# Side chains at an antibody interface with ribonuclease P protein

The target is the protein component of ribonuclease P from Eubacteriales: MKKIYRLRKRRDFNYTYKKGKSVANQYLVLVYRRSGLPVTRAGFSVSKKFGKSVKRNRIRRQLKEIYRKRIPYVKEGFDLIFVVRKNARDVEFSKIEEAVDNLLRRAELFKEMG

The starting binder is an antibody Fv with heavy and light variable domains: VH: EVQLVESGGGLVQPGGSLRLSCAASGFIVRDYSIHWVRQAPGKGLEWVGWILASQGETDYADSVKGRFTISADTSKNTAYLQMNSLRAEDTAVYYCARAGQLRIYWGQGTLVTVSS VL: DIQMTQSPSSLSASVGDRVTITCRASQDIIDYLAWYQQKPGKAPKLLIYSADILASGVPSRFSGSGSGTDFTLTISSLQPEDFATYYCQQVLEDPHTFGQGTKVEIK

Predicted structure:
């Protein structure tokens, strides 16, 4: 996923947590906040309690790839954080993908078909 | 492909009202925040307000709050700036703008002159 | 409201010069800063967003830096087409306030 689509700084994460709205399912929490930027940025938060660094990096990579494919269809001008919940441990890719789509849909972040 | 066209500017007396339109093509207005920015003759840029129709949100600069209303008509793919209780200091070129695709798309501007 | 103060208000420079414009926010805006170029009679054009990211189609001689309250726009080698007024804007919180502008003139 290109750097321009990434929520880059810890302070951006902290501000998004402080000011954002949230929706959740059993696997993920999506925190989202509107911004004045000409792009939607996404961050991926995985607690150290989720597992060892190999497992944390794997779920991060899966989420980045899932989100990357959705960038053309997501409304622009938001900062997003996907927070990984413990129930996502060892869950198959297709269920994580459905969880991402569920949250984007419930937050009304998909572009409308014209 | 993406285009914004403002209309509805003109001469109006103080205390009067005027509605500006921002007709959009190449994108769905509801999917993006639409901003109004104004520039008085020989002066700098001033943010007026915005609408994010998909989230039901608007906000305004203090200088226009209570007098101006931003709305959108999804069926016409158009945003509006309703200006009431106009004052001489509202004289400006009014731009609408949409952020996205790693840039900002602007209209050409429409002049509003508030004068007796 | 977050106030944005630009320096200088105007400057004169020659083609090829390195030009630096600064913008100070009255409170922390993290990296939510945009830079615009505006030529007479035209709508503004976005140059930089997120403090340091070039907008689509902007020449690489433009760069942005800074975070928090202090930000800089740099033109590494001024070109004839760069004579314009430049504005910063914070986009962290409503209202999305602009700086007062910096006019760049030919010497």
């Amino acid at each position: 996923m290109k750097k321009i689509y990434r929520l880059r700084k810890r302070r951006d994460f902290n501000y998004t947590y402080k000011k954002g709205k949230s929706v959740a399912n059993q696997y993920l929490v999506l925190v989202y906040r509107r911004s004045g930027l000409p792009v939607t940025r996404a961050g991926f938060s995985v607690s150290k309690k989720f597992g060892k660094s190999v497992k944390r990096n794997r779920i991060r990579r899966q989420l980045k790839e899932i989100y990357r494919k959705r960038i053309p269809y997501v409304k622009e001008g938001f900062d997003l954080i996907f927070v990984v919940r413990k129930n996502a441990r060892d869950v198959e890719f297709s269920k994580i993908e459905e969880a991402v789509d569920n949250l984007l849909r419930r937050a009304e972040l998909f572009k409308e078909m014209g | 492909e993406v285009q914004l066209v403002e209309s509805g500017g003109g001469l109006v007396q103080p205390g009067g009202s005027l509605r500006l339109s921002c007709a959009a093509s190449g994108f769905i207005v509801r999917d993006y925040s639409i901003h109004w920015v104004r520039q008085a003759p020989g002066k700098g840029l001033e943010w007026v307000g915005w609408i994010l129709a998909s989230q039901g949100e608007t906000d305004y600069a203090d200088s226009v709050k209570g007098r101006f209303t931003i709305s959108a008509d999804t069926s016409k793919n158009t945003a509006y700036l309703q200006m009431n209780s106009l004052r001489a200091e509202d004289t400006a070129v009014y731009y609408c703008a949409r952020a996205g695709q790693l840039r900002i798309y602007w209209g050409q501007g429409t002049l509003v002159t508030v004068s007796s | 409201d977050i106030q944005m103060t630009q320096s200088p208000s105007s400057l004169s420079a020659s083609v090829g010069d390195r030009v630096t414009i600064t913008c100070r926010a009255s409170q922390d805006i993290i990296d939510y800063l945009a830079w615009y170029q505006q030529k007479p009679g035209k709508a503004p054009k976005l140059l930089i967003y997120s403090a340091d990211i070039l907008a689509s189609g902007v020449p690489s001689r433009f760069s942005g830096s800074g975070s928090g309250t202090d930000f800089t726009l740099t033109i590494s080698s001024l070109q004839p087409e760069d004579f314009a007024t430049y504005y910063c804007q914070q986009v962290l919180e409503d209202p999305h306030t602009f700086g007062q502008g910096t006019k760049v003139e030919i010497k």

Residues are numbered sequentially along each chain, with binder residues marked heavy or light. All structures here are computed, and every statement about binding comes from a prediction rather than a measurement.

The site centres on target residues R33 to V39. The heavy chain meets target R34, P38 and V39, the K75 to F78 segment, and the C-terminal stretch from A107 to G114. The light chain faces target Y15 and a basic patch that includes R8, K9, R11 and R41. Each candidate is compared with the baseline, the best design so far, which is initially the starting Fv.

## CDR-H2 beside target K75

Candidate 1. What does removing a hydroxyl with heavy S54A do?

Prediction: Affinity is expected to stay about the same. Serine rests against target K75 and hydrogen-bonds to it, whereas alanine only grazes target K75 and E108. The bond appears dispensable, although new light-chain contacts elsewhere may offset its loss. The baseline keeps serine.

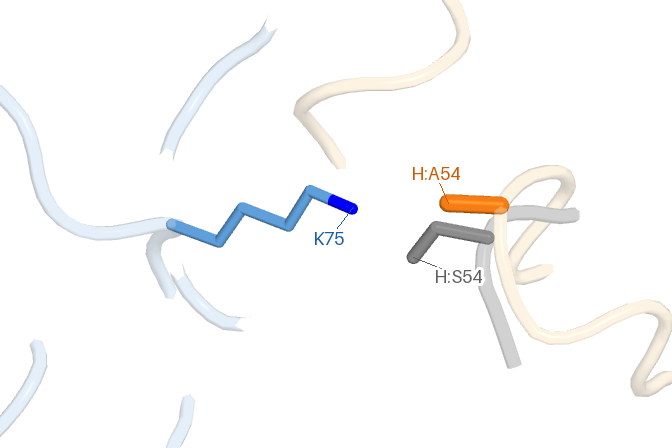
Heavy S54A is shown beside target K75, with the old side chain gray, the new one orange and the target blue. Throughout, dashed lines are the polar contacts of just the one model drawn; the discussion ignores those that don't recur across predictions.

Candidate 2. How does heavy Q55H, an amide exchanged for an imidazole ring, fare?

Prediction: This replacement is expected to enhance affinity. Histidine keeps glutamine's hydrogen bond to the backbone of target A107 and adds packing against target E108. Heavy Y32 also gains a hydrogen bond to target E76, and heavy I51 a backbone hydrogen bond with target R34. The ring plausibly offers more contact surface while remaining polar. Heavy H55 enters the baseline.

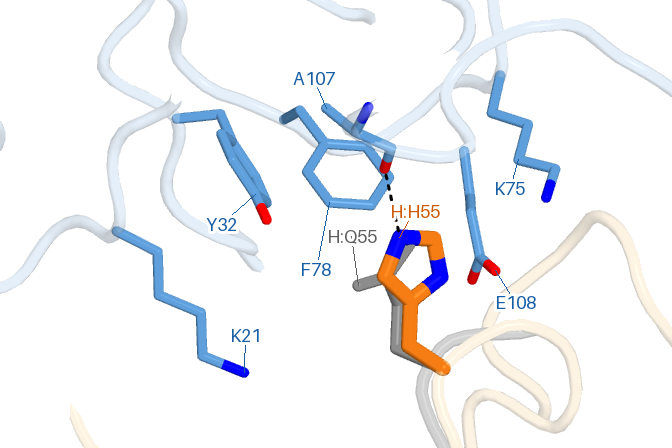
Heavy Q55H is shown among target residues including K75, F78, A107 and E108.

## CDR-H3 and the neighbouring light chain

Candidate 3. What follows from pairing heavy G100R in CDR-H3 with light D31M in CDR-L1?

Prediction: The pair is expected to give a much weaker binder. Glycine lies just within reach of target P38 and E76, while arginine presses against E76. Methionine keeps contact with target K9 but cannot form aspartate's salt bridges to target K9 and R41. Added bulk in CDR-H3, lost charge pairing or both could be responsible, and this candidate cannot separate them. Neither replacement is kept.

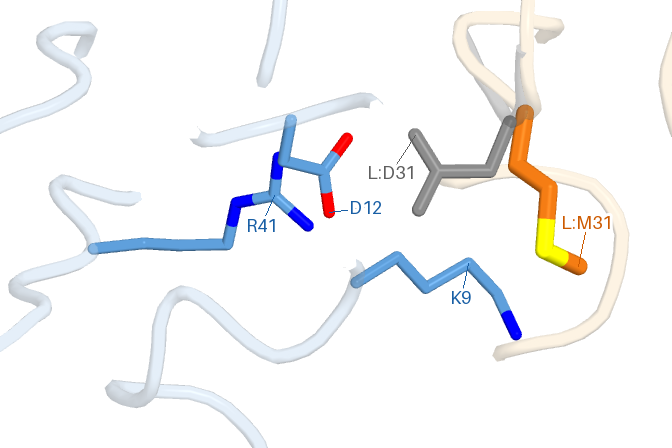
Light D31M is shown with target K9, D12 and R41.

Candidate 4. What happens when heavy L102K accompanies the framework replacement light Y49F?

Prediction: Little change in affinity is expected. Lysine loses leucine's contact with target V39, but still reaches target I4 and keeps the backbone-to-backbone hydrogen bond with target P38. Phenylalanine retains tyrosine's contact with P38 and also meets V39. Most of the local packing thus survives, which may explain the tolerance. The baseline is unchanged.

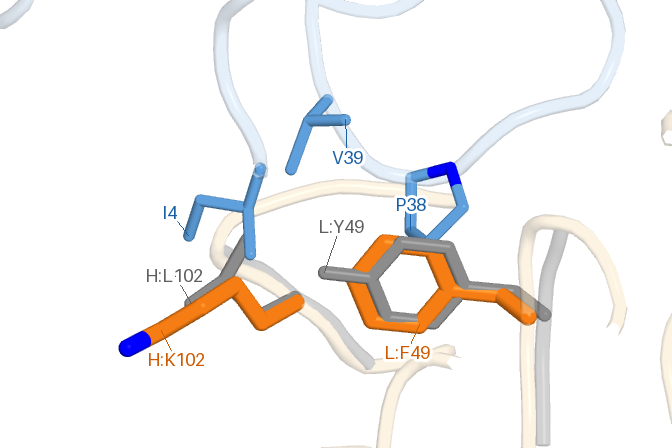
Heavy L102K and light Y49F are shown with target I4, P38 and V39.

## CDR-H1 and the target's C-terminal stretch

Candidate 5. How do heavy D31N and heavy S33F act together?

Prediction: This candidate is expected to be a stronger binder. Asparagine preserves the hydrogen bond to the backbone of target E112 and removes a negative charge beside that glutamate, though contact with target K75 lapses. Phenylalanine trades serine's hydrogen bond to target R34 for packing against target R34, G77 and F78.

Less repulsion and a better-filled surface are both plausible causes, and neither replacement can be credited alone. The gain comes even though heavy Y32 lets go of target E76. Both replacements join heavy H55 in the baseline.

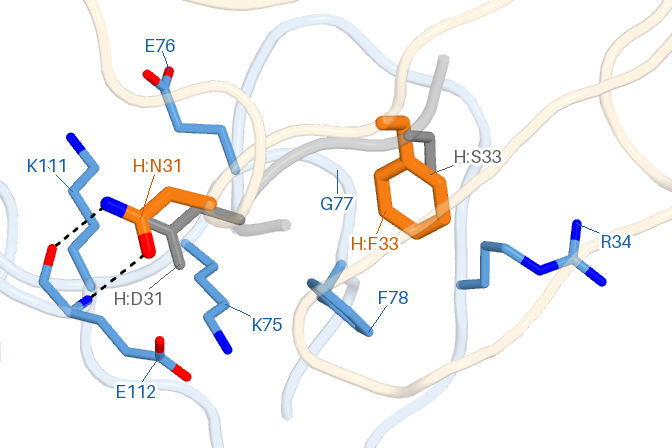
Heavy D31N and S33F are shown with target residues including R34, G77, F78, K111 and E112.

Candidate 6. Does moving a side-chain branch with heavy I28L matter?

Prediction: Binding is expected to be about as strong as before. Isoleucine lies against target M113 and G114, while leucine only skims target E112 to G114. Close packing at the very tip of the target seems to contribute little. Isoleucine stays.

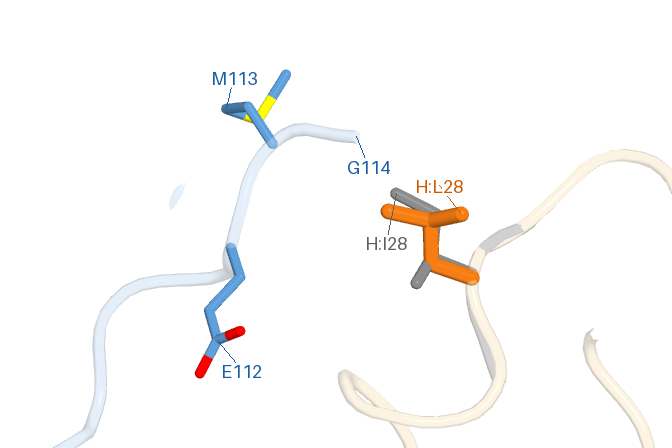
Heavy I28L is shown near target E112, M113 and G114.

## The light-chain loops and CDR-H3

Candidate 7. What is the effect of light I53T in CDR-L2?

Prediction: Affinity is expected to be essentially unchanged. Neither isoleucine nor the smaller, more polar threonine makes a lasting contact with the target, so there is apparently little to gain or lose. The replacement is not carried forward.

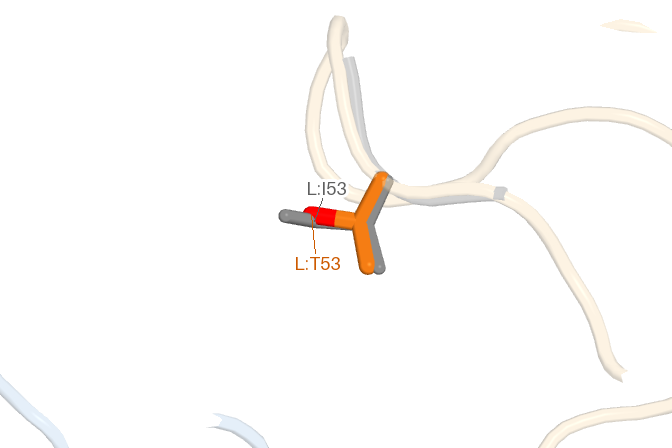
Light I53T is shown with no target residue close enough to draw.

Candidate 8. Light D52S removes a carboxylate from CDR-L2, and light L92D adds one to CDR-L3. What is the net result?

Prediction: Together they are expected to reduce affinity. Serine gives up the salt bridge to target K9. The new aspartate touches target Y15, as leucine does, and adds a hydrogen bond to it. Nearby, target R41 swaps its hydrogen bond with light Y32 for one with light S50.

Stripping water from a carboxylate beside an aromatic ring may cost more than the new bond repays, but the lost salt bridge could also contribute. The baseline stands.

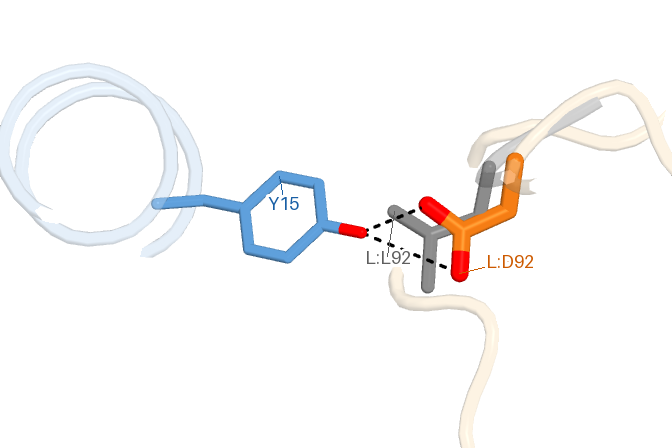
Light L92D is shown beside target Y15.

Candidate 9. How does heavy L102S combine with light I30L?

Prediction: A binder of similar strength is expected. Serine sheds leucine's packing against target I4 and V39 but holds the main-chain hydrogen bond with target P38. As with lysine in candidate 4, this suggests that the backbone matters more here than the side chain. Light L30 covers target R11 and Y15 just as isoleucine does. The salt bridge from light D52 to target K9 also disappears without evident cost. Neither replacement is adopted.

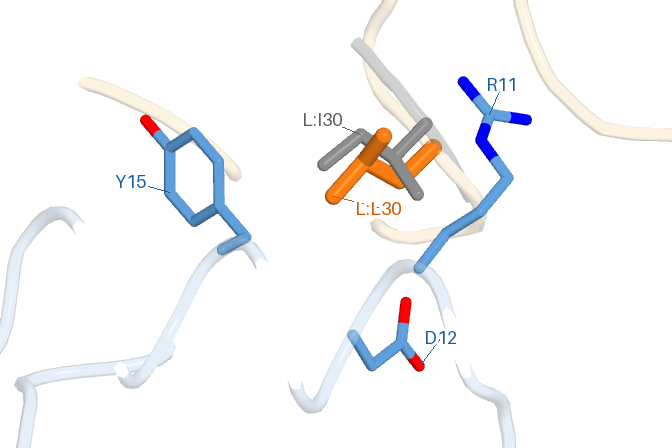
Light I30L is shown with target R11, D12 and Y15.

Candidate 10. What does heavy G100R do on its own?

Prediction: It is expected to reduce affinity sharply. Arginine again lies against target E76, which glycine hardly reaches, and here it brings positive charge close to target K111. Repulsion may contribute, or the loop may need glycine's small size and backbone freedom. This replacement could therefore account for the loss in candidate 3, leaving the separate effect of light D31M unknown. Glycine is retained.

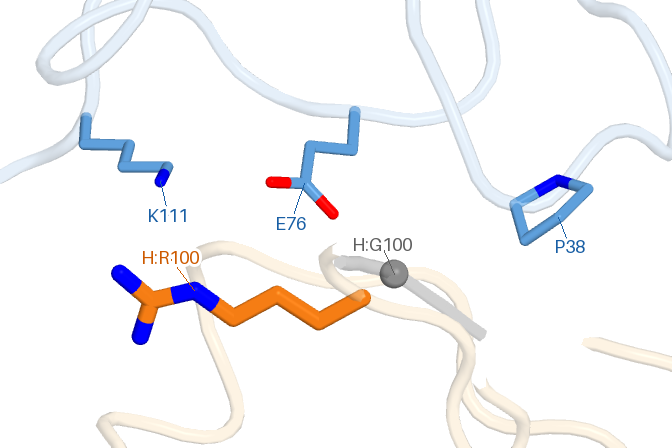
Heavy G100R is shown with target P38, E76 and K111.

Candidate 11. Does shortening a CDR-L1 side chain with light I29V alter binding?

Prediction: No appreciable shift in affinity is expected. Neither residue engages the target consistently, and valine probably preserves whatever support isoleucine gives the loop. The baseline remains as it is.

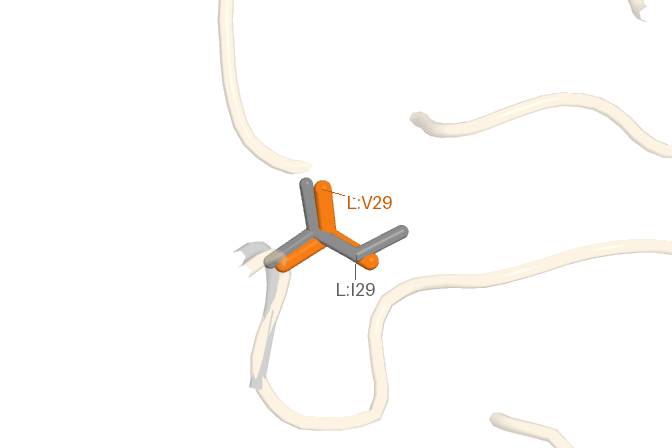
Light I29V is shown without target residues, none being near enough to draw.

Candidate 12. What comes of placing an acid by the basic patch with light S50D?

Prediction: Affinity is expected to hold roughly level. Serine only brushes target K9, L37 and R41, whereas aspartate packs against L37 and forms a salt bridge with R41. However, it also approaches the negative target D12, and light D52 loses its bridge to target K9. Gains and penalties may cancel on this surface of mixed charge. Serine stays.

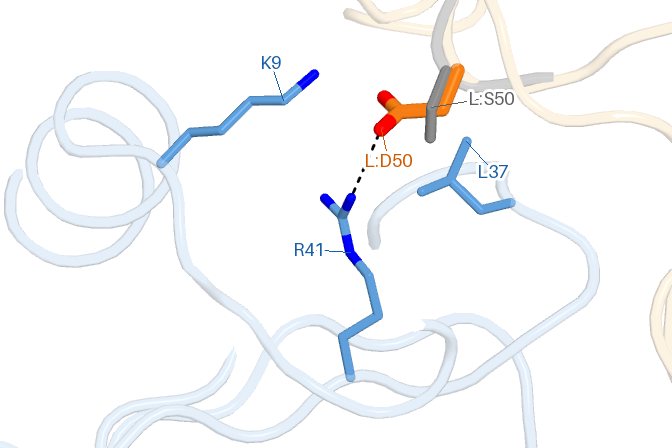
Light S50D is shown with target K9, L37 and R41.

## Heavy-chain loops around target P38 and E112

Candidate 13. How does heavy R103K, one basic residue for another, affect binding?

Prediction: The candidate is expected to bind about as well as the baseline. Both side chains make only glancing contact with target P38, and the charge is conserved, so the target probably sees little difference. Arginine is kept.

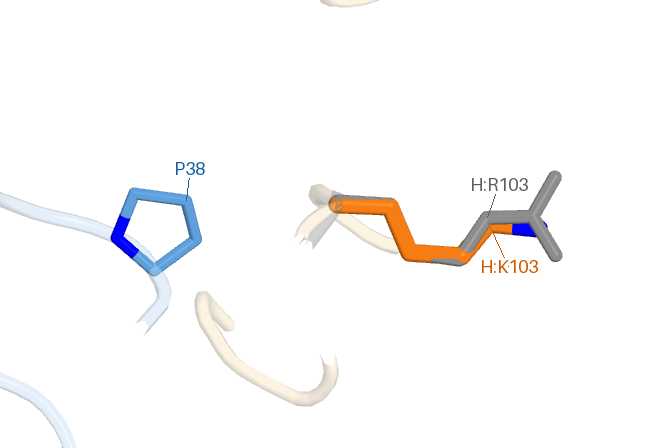
Heavy R103K is shown near target P38.

Candidate 14. What happens when heavy N31K puts a lysine beside target E112?

Prediction: A far weaker binder is expected. Lysine keeps asparagine's packing and backbone hydrogen bond with target E112, but forms no salt bridge to it. Contact with target K111 is lost, as is the hydrogen bond from heavy Y32 to K111, amid other shifts across the interface.

With target K75 and K111 nearby, a long positive side chain plausibly fits poorly where the shorter aspartate and asparagine are accommodated. The baseline keeps asparagine.

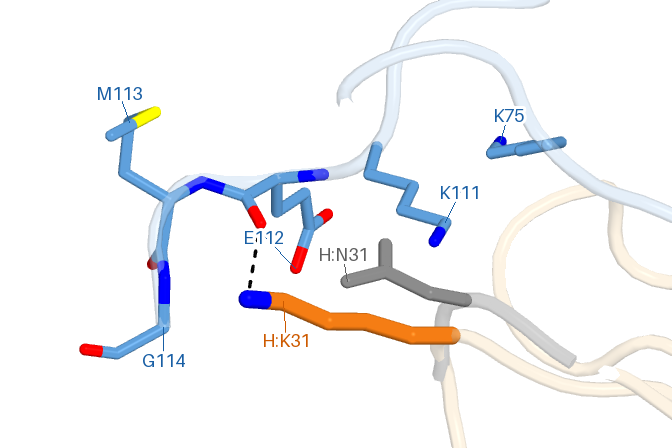
Heavy N31K is shown with target K75, K111, E112, M113 and G114.

Candidate 15. What is the outcome of heavy I28T together with heavy R103P?

Prediction: The combination is expected to reduce affinity greatly. Threonine loses isoleucine's contacts with target M113 and G114, and proline loses arginine's faint contact with target P38. That target residue now meets heavy L102 and I104 side chains instead of heavy A99. Heavy Y32 also loses its bond to target K111, and heavy F33 its contact with target G77.

Proline restricts the backbone and may reshape CDR-H3. It is the likelier cause, since looser contact at heavy position 28 is tolerated in candidate 6, but neither replacement is tested alone. Both are dropped.

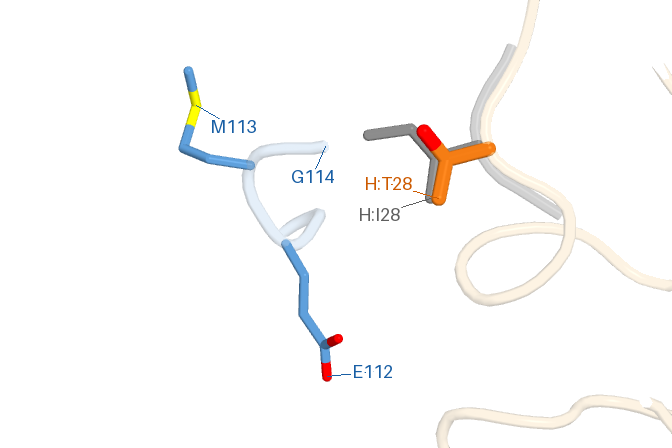
Heavy I28T is shown near target E112, M113 and G114.

Candidate 16. How do heavy I28L and heavy L102S behave as a pair?

Prediction: Affinity is expected to remain close to the baseline's. Leucine loosens contact with target M113 and G114, while serine gives up target I4 and V39 but retains the backbone bond with target P38. This agrees with candidates 6 and 9, where those side-chain contacts also seem dispensable. Neither replacement is kept.

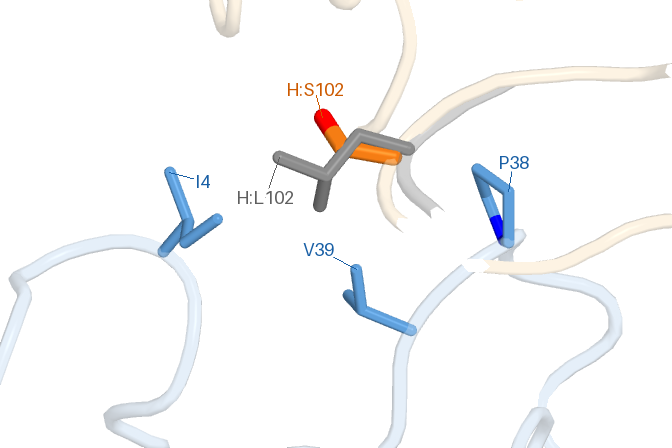
Heavy L102S is shown with target I4, P38 and V39.

## The interface as a whole

The best design overall is candidate 5, carrying heavy D31N, S33F and Q55H. It is expected to be a much stronger binder than the starting Fv, and its interface is modelled with confidence.

Its sequence is: VH: EVQLVESGGGLVQPGGSLRLSCAASGFIVRNYFIHWVRQAPGKGLEWVGWILASHGETDYADSVKGRFTISADTSKNTAYLQMNSLRAEDTAVYYCARAGQLRIYWGQGTLVTVSS VL: DIQMTQSPSSLSASVGDRVTITCRASQDIIDYLAWYQQKPGKAPKLLIYSADILASGVPSRFSGSGSGTDFTLTISSLQPEDFATYYCQQVLEDPHTFGQGTKVEIK

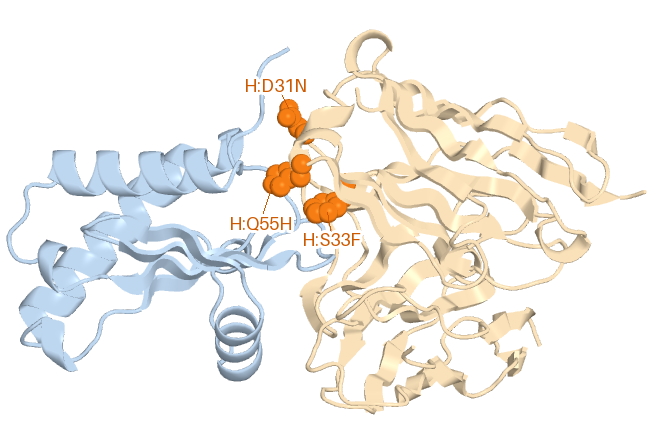
The final complex is shown with the target pale blue, the binder pale orange and the side chains that differ from the start as orange spheres.

The predictions favor histidine at heavy 55, which in the final model packs against target K75 and E108, although its earlier bond to target A107 is absent. They also favor a pair in CDR-H1: a neutral amide at heavy 31 bonded to the backbone of target E112, and an aromatic ring at heavy 33 against target R34, G77 and F78.

At the centre, the favored CDR-H3 keeps glycine at heavy 100 and holds target P38 through the backbones of heavy 101 and 102. On the light chain, the best design has Y32 hydrogen-bonded to target R33, R41 and D79, nonpolar residues at 30 and 92 against target Y15, and aspartates facing target K9, R11 and R34. These contacts are not tested individually.

The predictions disfavor arginine at heavy 100 and lysine at heavy 31, both long positive side chains near target K111. Proline at heavy 103 and aspartate at light 92 are also suspect, though each appears only with a second replacement. Conservative changes at the rim and an extra acid at light 50 bring no predicted gain in affinity.